Substitutions in a minibinder against PTS sugar transporter subunit IIB

A helical glycine, its backbone open to hydrogen bonding between a tyrosine and a leucine, marked the site on the target, PTS sugar transporter subunit IIB. No binder was made or tested; all structures and binding effects were predicted.

Target sequence: MKIVLICYAGMSTSLLVNKMKKVAEERNLVLDIDAYAASEIHDVLDSVDVVLLGPQARYALNEVKKITDPKGIPAAVIDSVVYGLMNAKAVLDMALELIQNK

Starting binder, 76 residues: SREELIRLAREFYDLVLGFPDLTEEEFREYEDELYMFTVVAKYLENGIVDFTDEEIDAHLSMLRHAIRDFRRRFLQ

The two are predicted to dock like this:
């Protein structure tokens, strides 16, 4: 099960991803979680189950959905408060809910 | 620093909302990000959240990037 985050490259991305990996580990979930810039999305969608965009990447939502919708991959923007507070549990829950409700 | 984060969040708020020529679509591109930084700054200011130094630094990096990109895109 693979979760992709779209954020600014090289910023807070690794911090949130690492927090999410820790939550997954605590739950004994085997998840592949990685972050990419919006420009990289074409190269990474093989075997992706959900795409989450940070609030700063909202500008890319329509372009991302042009790629994800034909593949049946859910894509959504992370709630601004959830992302801003780095609530990794809530971000992971959002991802899993989207996957479950495909 | 925490104080710097709060100051930069206000700077970004004033920058975006003070710019007279944003289209509705352009504003919507920034709306979620602006709301994020505004809430974070308010919660830090009011003691609602207690961020680690690492979390503060990550937000500072995002804010500095956001301000720089807005200026580059709209102010020259």
């Amino acid at each position: 099960m693979k979760i992709v985050l779209i954020c600014y490259a090289g910023m807070s991305t690794s911090l949130l991803v690492n927090k999410m990996k820790k939550v997954a580990e605590e739950r004994n979930l085997v998840l592949d979680i990685d972050a990419y810039a919006a420009s990289e999305i074409h190269d990474v969608l093989d075997s992706v189950d959900v795409v989450l965009l940070g609030p700063q990447a909202r500008y890319a939502l329509n372009e991302v959905k042009k790629i994800t919708d034909p593949k049946g991959i859910p894509a959504a923007v992370i709630d601004s408060v959830v992302y801003g507070l780095m609530n990794a549990k809530a971000v992971l829950d959002m991802a899993l809910e989207l996957i479950q409700n495909k | 620093s925490r104080e710097e984060l709060i100051r930069l969040a206000r700077e970004f708020y004033d920058l975006v909302l003070g710019f007279p020529d944003l289209t509705e679509e352009e504003f919507r591109e920034y709306e979620d990000e602006l709301y994020m930084f505004t809430v974070v700054a308010k919660y830090l200011e009011n003691g609602i959240v207690d961020f680690t130094d690492e979390e503060i630094d990550a937000h500072l990096s995002m804010l500095r990037h956001a301000i720089r990109d807005f200026r580059r895109r709209f102010l020259q």

Binder helix 2 lay across target P55, Q56, R58 and the helix carrying that glycine, G84. Helix 3 also reached G84 and covered target Y8, M11, S12 and L15. Each mutant was compared with the best design so far, the parent sequence; numbered positions refer to the binder.

The first mutant changed E to D at position 33, V to I at 40 and A to Y at 58, which had touched target Q56, G84 and S12, respectively. Adding these substitutions was expected to weaken binding. Binder D33 and Y58 made hydrogen bonds, but D32 lost its bond to target S80, perhaps because added bulk displaced helix 2.

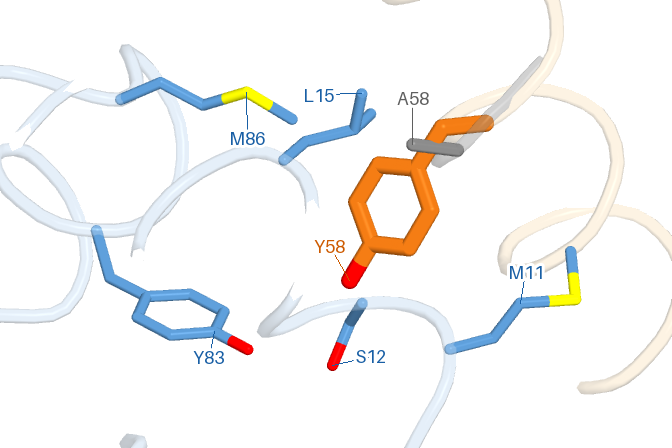
A to Y at position 58, old side chain gray and new orange, with target M11, S12 and M86 in blue. Throughout, dashed lines are the polar contacts of just the one model drawn; the discussion ignores those that don't recur across predictions.

E to M at position 33, Y to R at 35 and H to N at 59 replaced contacts with target Q56, S80/V81 and G84/M86. They appeared to impair modelled binding. Binder M33 still met Q56, but R35 and N59 only grazed the target, suggesting looser packing.

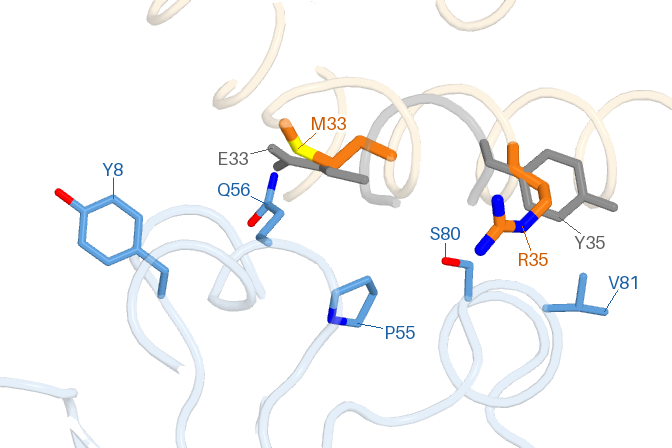
Y to R at position 35 and E to M at 33, near target Q56, S80 and V81.

V to Y at position 40, F to Q at loop position 51 and E to I at 54 altered residues resting on target G84, L85 and L15. Versus the parent sequence, predicted binding was far worse. No reliable arrangement emerged; tyrosine may have been too large so near the target backbone.

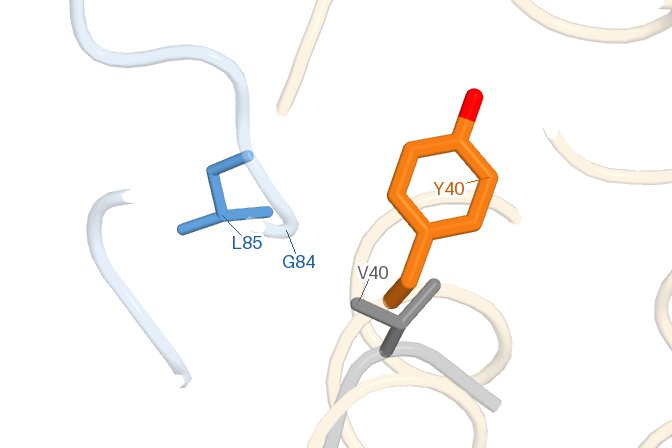
V to Y at position 40, beside target G84 and L85.

Another mutant changed Y to T at position 35, F to Y at 51, E to D at 55 and M to I at 62. The old residues had met target S80/V81, L85, L15/K19 and M11/S12/Y83. Recognition was predicted to deteriorate sharply. The complex was uncertain, though the shorter aspartate might have missed the salt bridge to target K19.

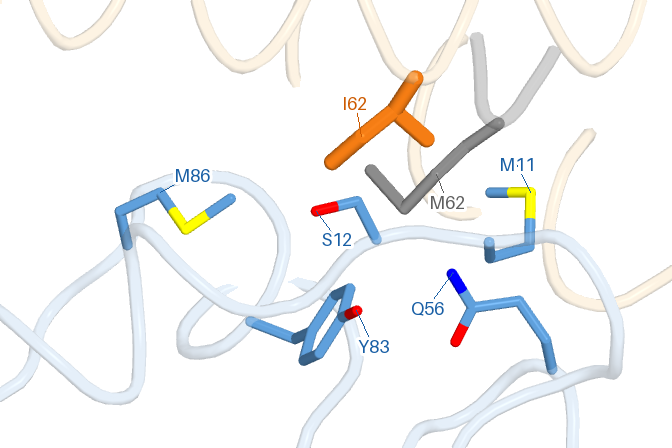
M to I at position 62, with target M11, S12 and Y83.

E to P at position 24, outside the interface, accompanied V to T at 40 and H to N at 59, both contacts of target G84. Computed target engagement was greatly reduced. The binder could not be placed reliably, leaving the cause unclear.

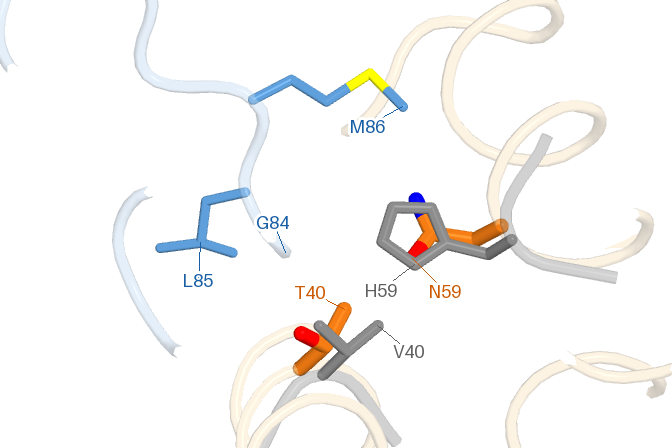
H to N at position 59 and V to T at 40, around target G84, L85 and M86.

D to A at position 32, F to N at 51 and E to P at 55 replaced the salt-bridge partners of target R58 and K19 and a ring on L85. Predicted binding was judged far worse. No dependable complex resulted, plausibly because charge pairs were removed and proline disturbed helix 3.

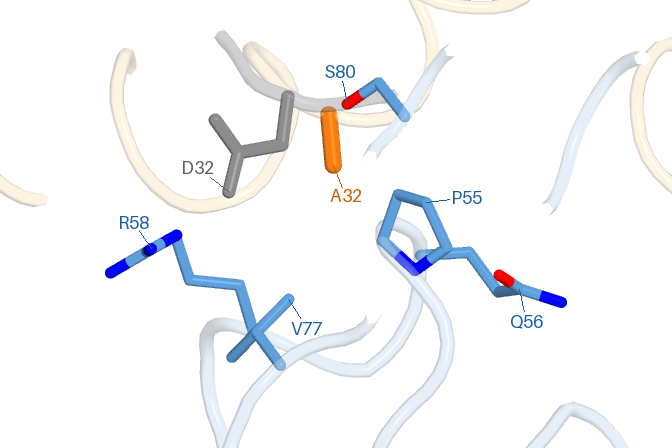
D to A at position 32, overlaid on the parent's pose, near target R58 and S80.

E to Q at position 33 altered a contact with target Q56, S to E at 61 a faint one with M11, and L to A at 63 a residue off the interface. Adding them was expected to tighten binding, and this mutant became the parent sequence. Binder Q33 stayed on Q56, while E61 lay against target Y8 and M11 and hydrogen-bonded to the M11 backbone. Glutamate probably reached an amide that serine could not, although its effect was not isolated.

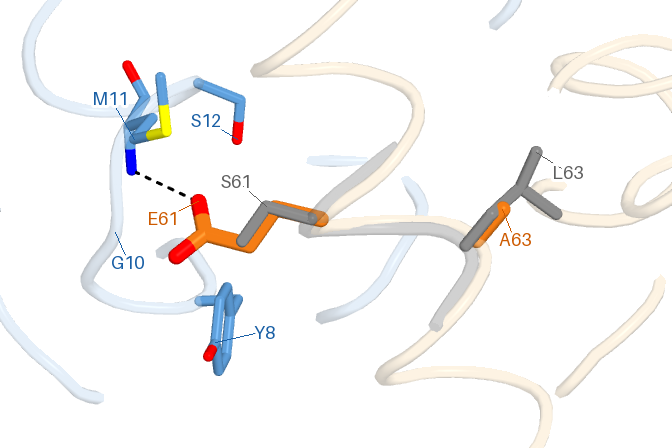
S to E at position 61 and L to A at 63, with target Y8, M11 and S12.

Q to S at position 33, M to Y at 36 and D to M at 57 changed contacts with target Q56, S80/Y83/G84 and M11. The set appeared to impair predicted binding. Binder Y36 gained target P55, but S33 scarcely reached Q56 and M57 had no lasting contact, losses that likely outweighed the gain.

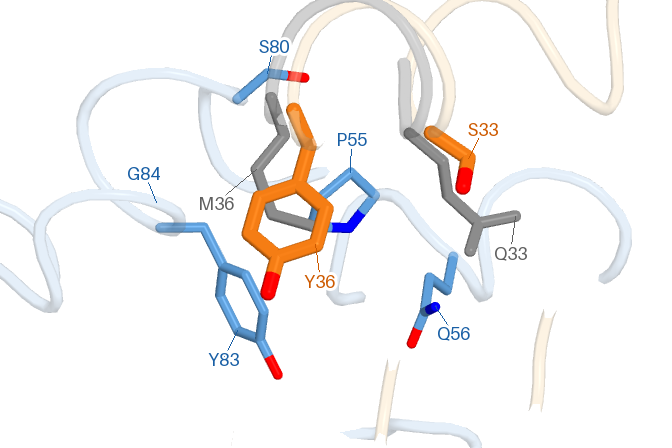
M to Y at position 36 and Q to S at 33, near target P55, Q56 and Y83.

E to D at position 29, F to N at 51 and E to K at 55 replaced partners of target Y59, L85 and K19. Against the parent sequence, modelled binding was much worse. Placement was unreliable; a lysine facing target K19 may have turned attraction into repulsion.

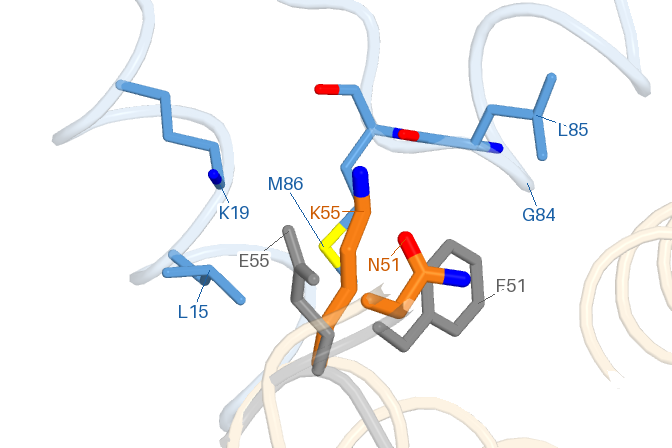
E to K at position 55 and F to N at 51, overlaid on the parent's pose, with target K19 and L85.

M to V at position 36, F to K at 51, E to D at 54 and H to Y at 65 altered residues against target S80/Y83/G84, L85, L15 and Y8. Recognition was expected to deteriorate severely. No trustworthy contacts emerged, but short valine and charged lysine may have covered these largely nonpolar surfaces poorly.

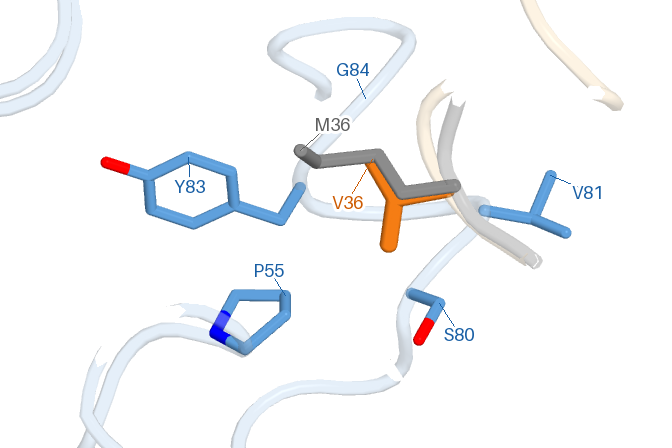
M to V at position 36, overlaid on the parent's pose, near target S80, Y83 and G84.

Y to K at position 35, F to L at 51 and H to N at 59 changed the partners of target V81, L85 and G84. Computed engagement improved, and all three were carried forward. Each kept its partner, binder V40 and V49 joined in against target L85, and Q33 hydrogen-bonded to target Q56. Leucine, smaller but still hydrophobic, may have let its neighbours settle closer. Binder N59 had also appeared in poorer mutants, so its companions probably mattered.

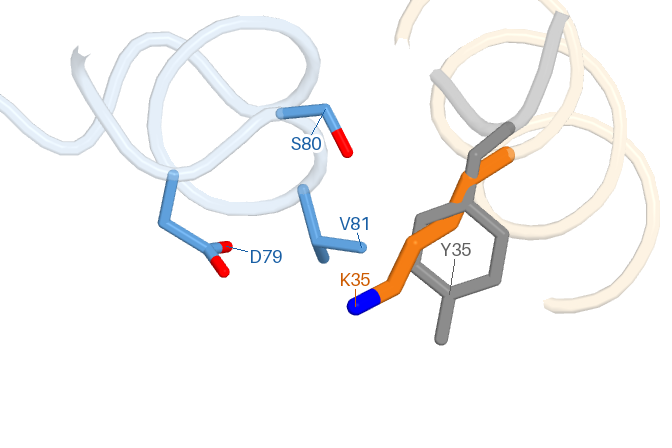
Y to K at position 35, beside target D79, S80 and V81.

L to I at position 22 and K to R at 42, neither in steady contact, accompanied Y to M at 43, which had rested on target L85. Predicted binding was judged about equivalent, and the parent sequence was retained. Binder M43 only brushed target V81 and L85, suggesting that the ring was not essential.

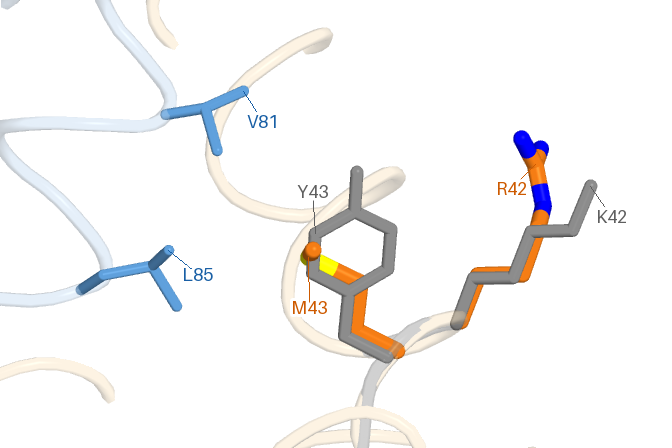
Y to M at position 43 and K to R at 42, with target V81 and L85.

F to D at position 19, off the interface, came with N to H at 59, E to S at 61 and H to E at 65, contacts of target G84, Y8/G10/M11 and Y8. Adding these was expected to make binding far weaker. Binder H59 and E65 held their partners, but S61 lost contact. That loss was a likely contributor, though D19 might also have disturbed the fold.

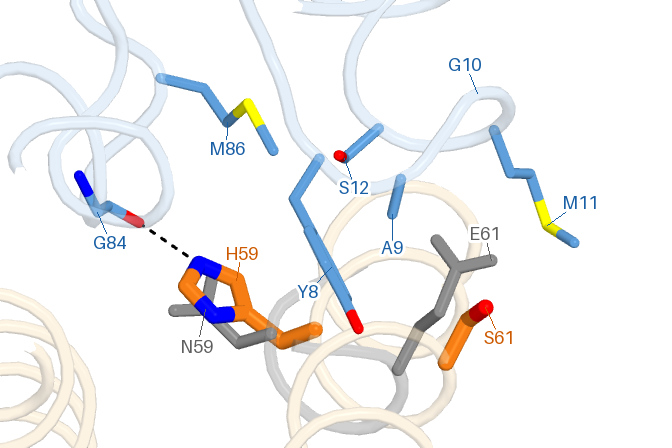
E to S at position 61 and N to H at 59, with target Y8, M11 and G84.

F to D at position 37 and E to Q at 54 changed glancing contacts with target Q56 and M11/L15, while L to I at 51 and E to D at 61 changed firmer ones with L85 and Y8/G10/M11. Together they appeared to impair modelled binding severely. The geometry was unresolved, but aspartate at 61 may have been too short to reach the target backbone.

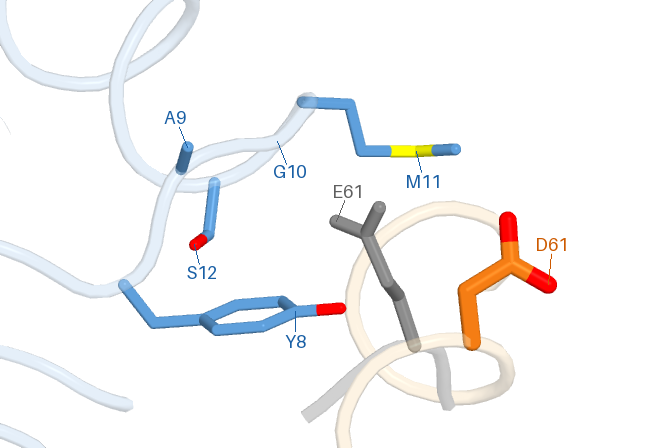
E to D at position 61, overlaid on the parent's pose, near target Y8, G10 and M11.

L to V at position 5, L to M at 17, E to P at 24 and L to I at 60 involved helical residues with no steady target contact. Versus the parent sequence, predicted binding was better, and the substitutions were kept. They remained off the interface, yet binder E61 gained hydrogen bonding to target S12 and M62 met target M86. Repacking within the binder may have been responsible.

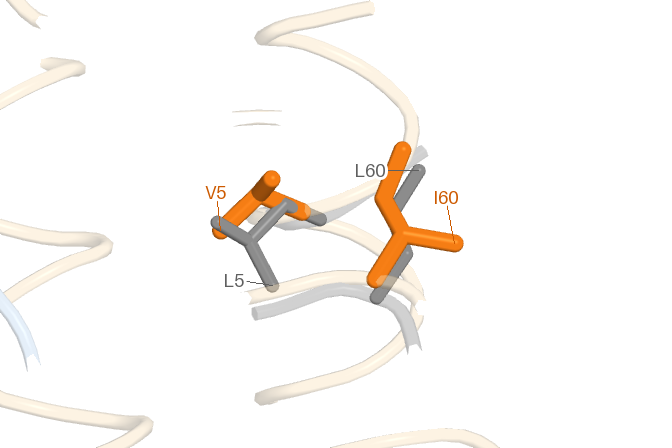
L to V at position 5 and L to I at 60, with no target residue close enough to draw.

D to E at position 32, K to Y at 35, E to S at 61 and A to L at 66 replaced contacts with target R58/S80, S80/V81, Y8/G10/M11/S12 and, faintly, Q56. Recognition was predicted to deteriorate greatly. The binder shifted: E32 kept the salt bridge to target R58 without the S80 hydrogen bond, and S61 hardly reached target M11. Losing hydrogen bonds on both helices probably contributed.

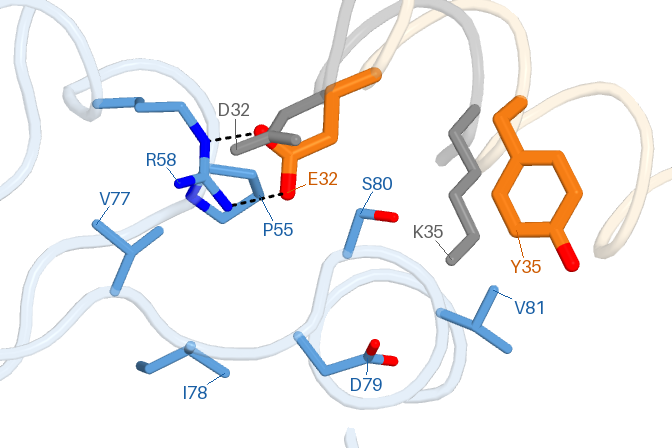
D to E at position 32 and K to Y at 35, near target R58, S80 and V81.

The best design was the mutant that added V5, M17, P24 and I60, and its predicted binding was far better than at the start.

Final sequence: SREEVIRLAREFYDLVMGFPDLTPEEFREYEDQLKMFTVVAKYLENGIVDLTDEEIDANIEMARHAIRDFRRRFLQ

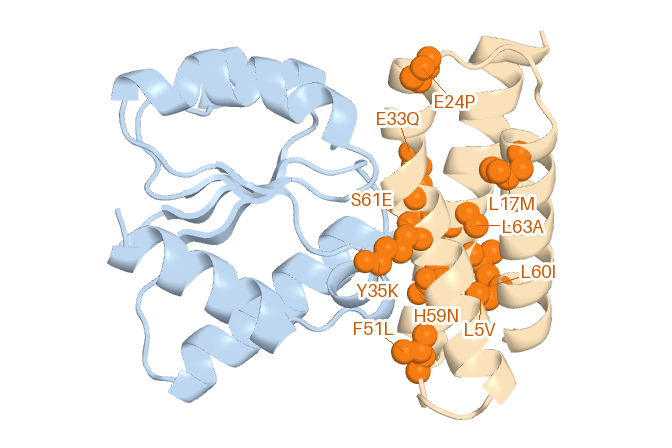
The final complex, target pale blue and binder pale orange, with side chains that differ from the start as orange spheres.

The predictions favored glutamate at binder position 61, long enough to hydrogen-bond to the backbone of target M11 and S12. They also favored binder D32 and E55 opposite target R58 and K19, and the neutral amides Q33 and N59 bonded to target Q56 and the G84 backbone. Binder M36, V39, V40, V49 and M62 supplied hydrophobic cover for the target stretch from V81 to M86. Position 35 accepted lysine or tyrosine, and position 51 fared well only with leucine or phenylalanine, although it was not among the final contacts.

Because substitutions always came in groups, individual preferences remained inferences. The changes to avoid appeared to be shortening E61, removing or reversing the salt-bridging charges, replacing M36, and placing bulkier or polar residues at position 40, against the target glycine.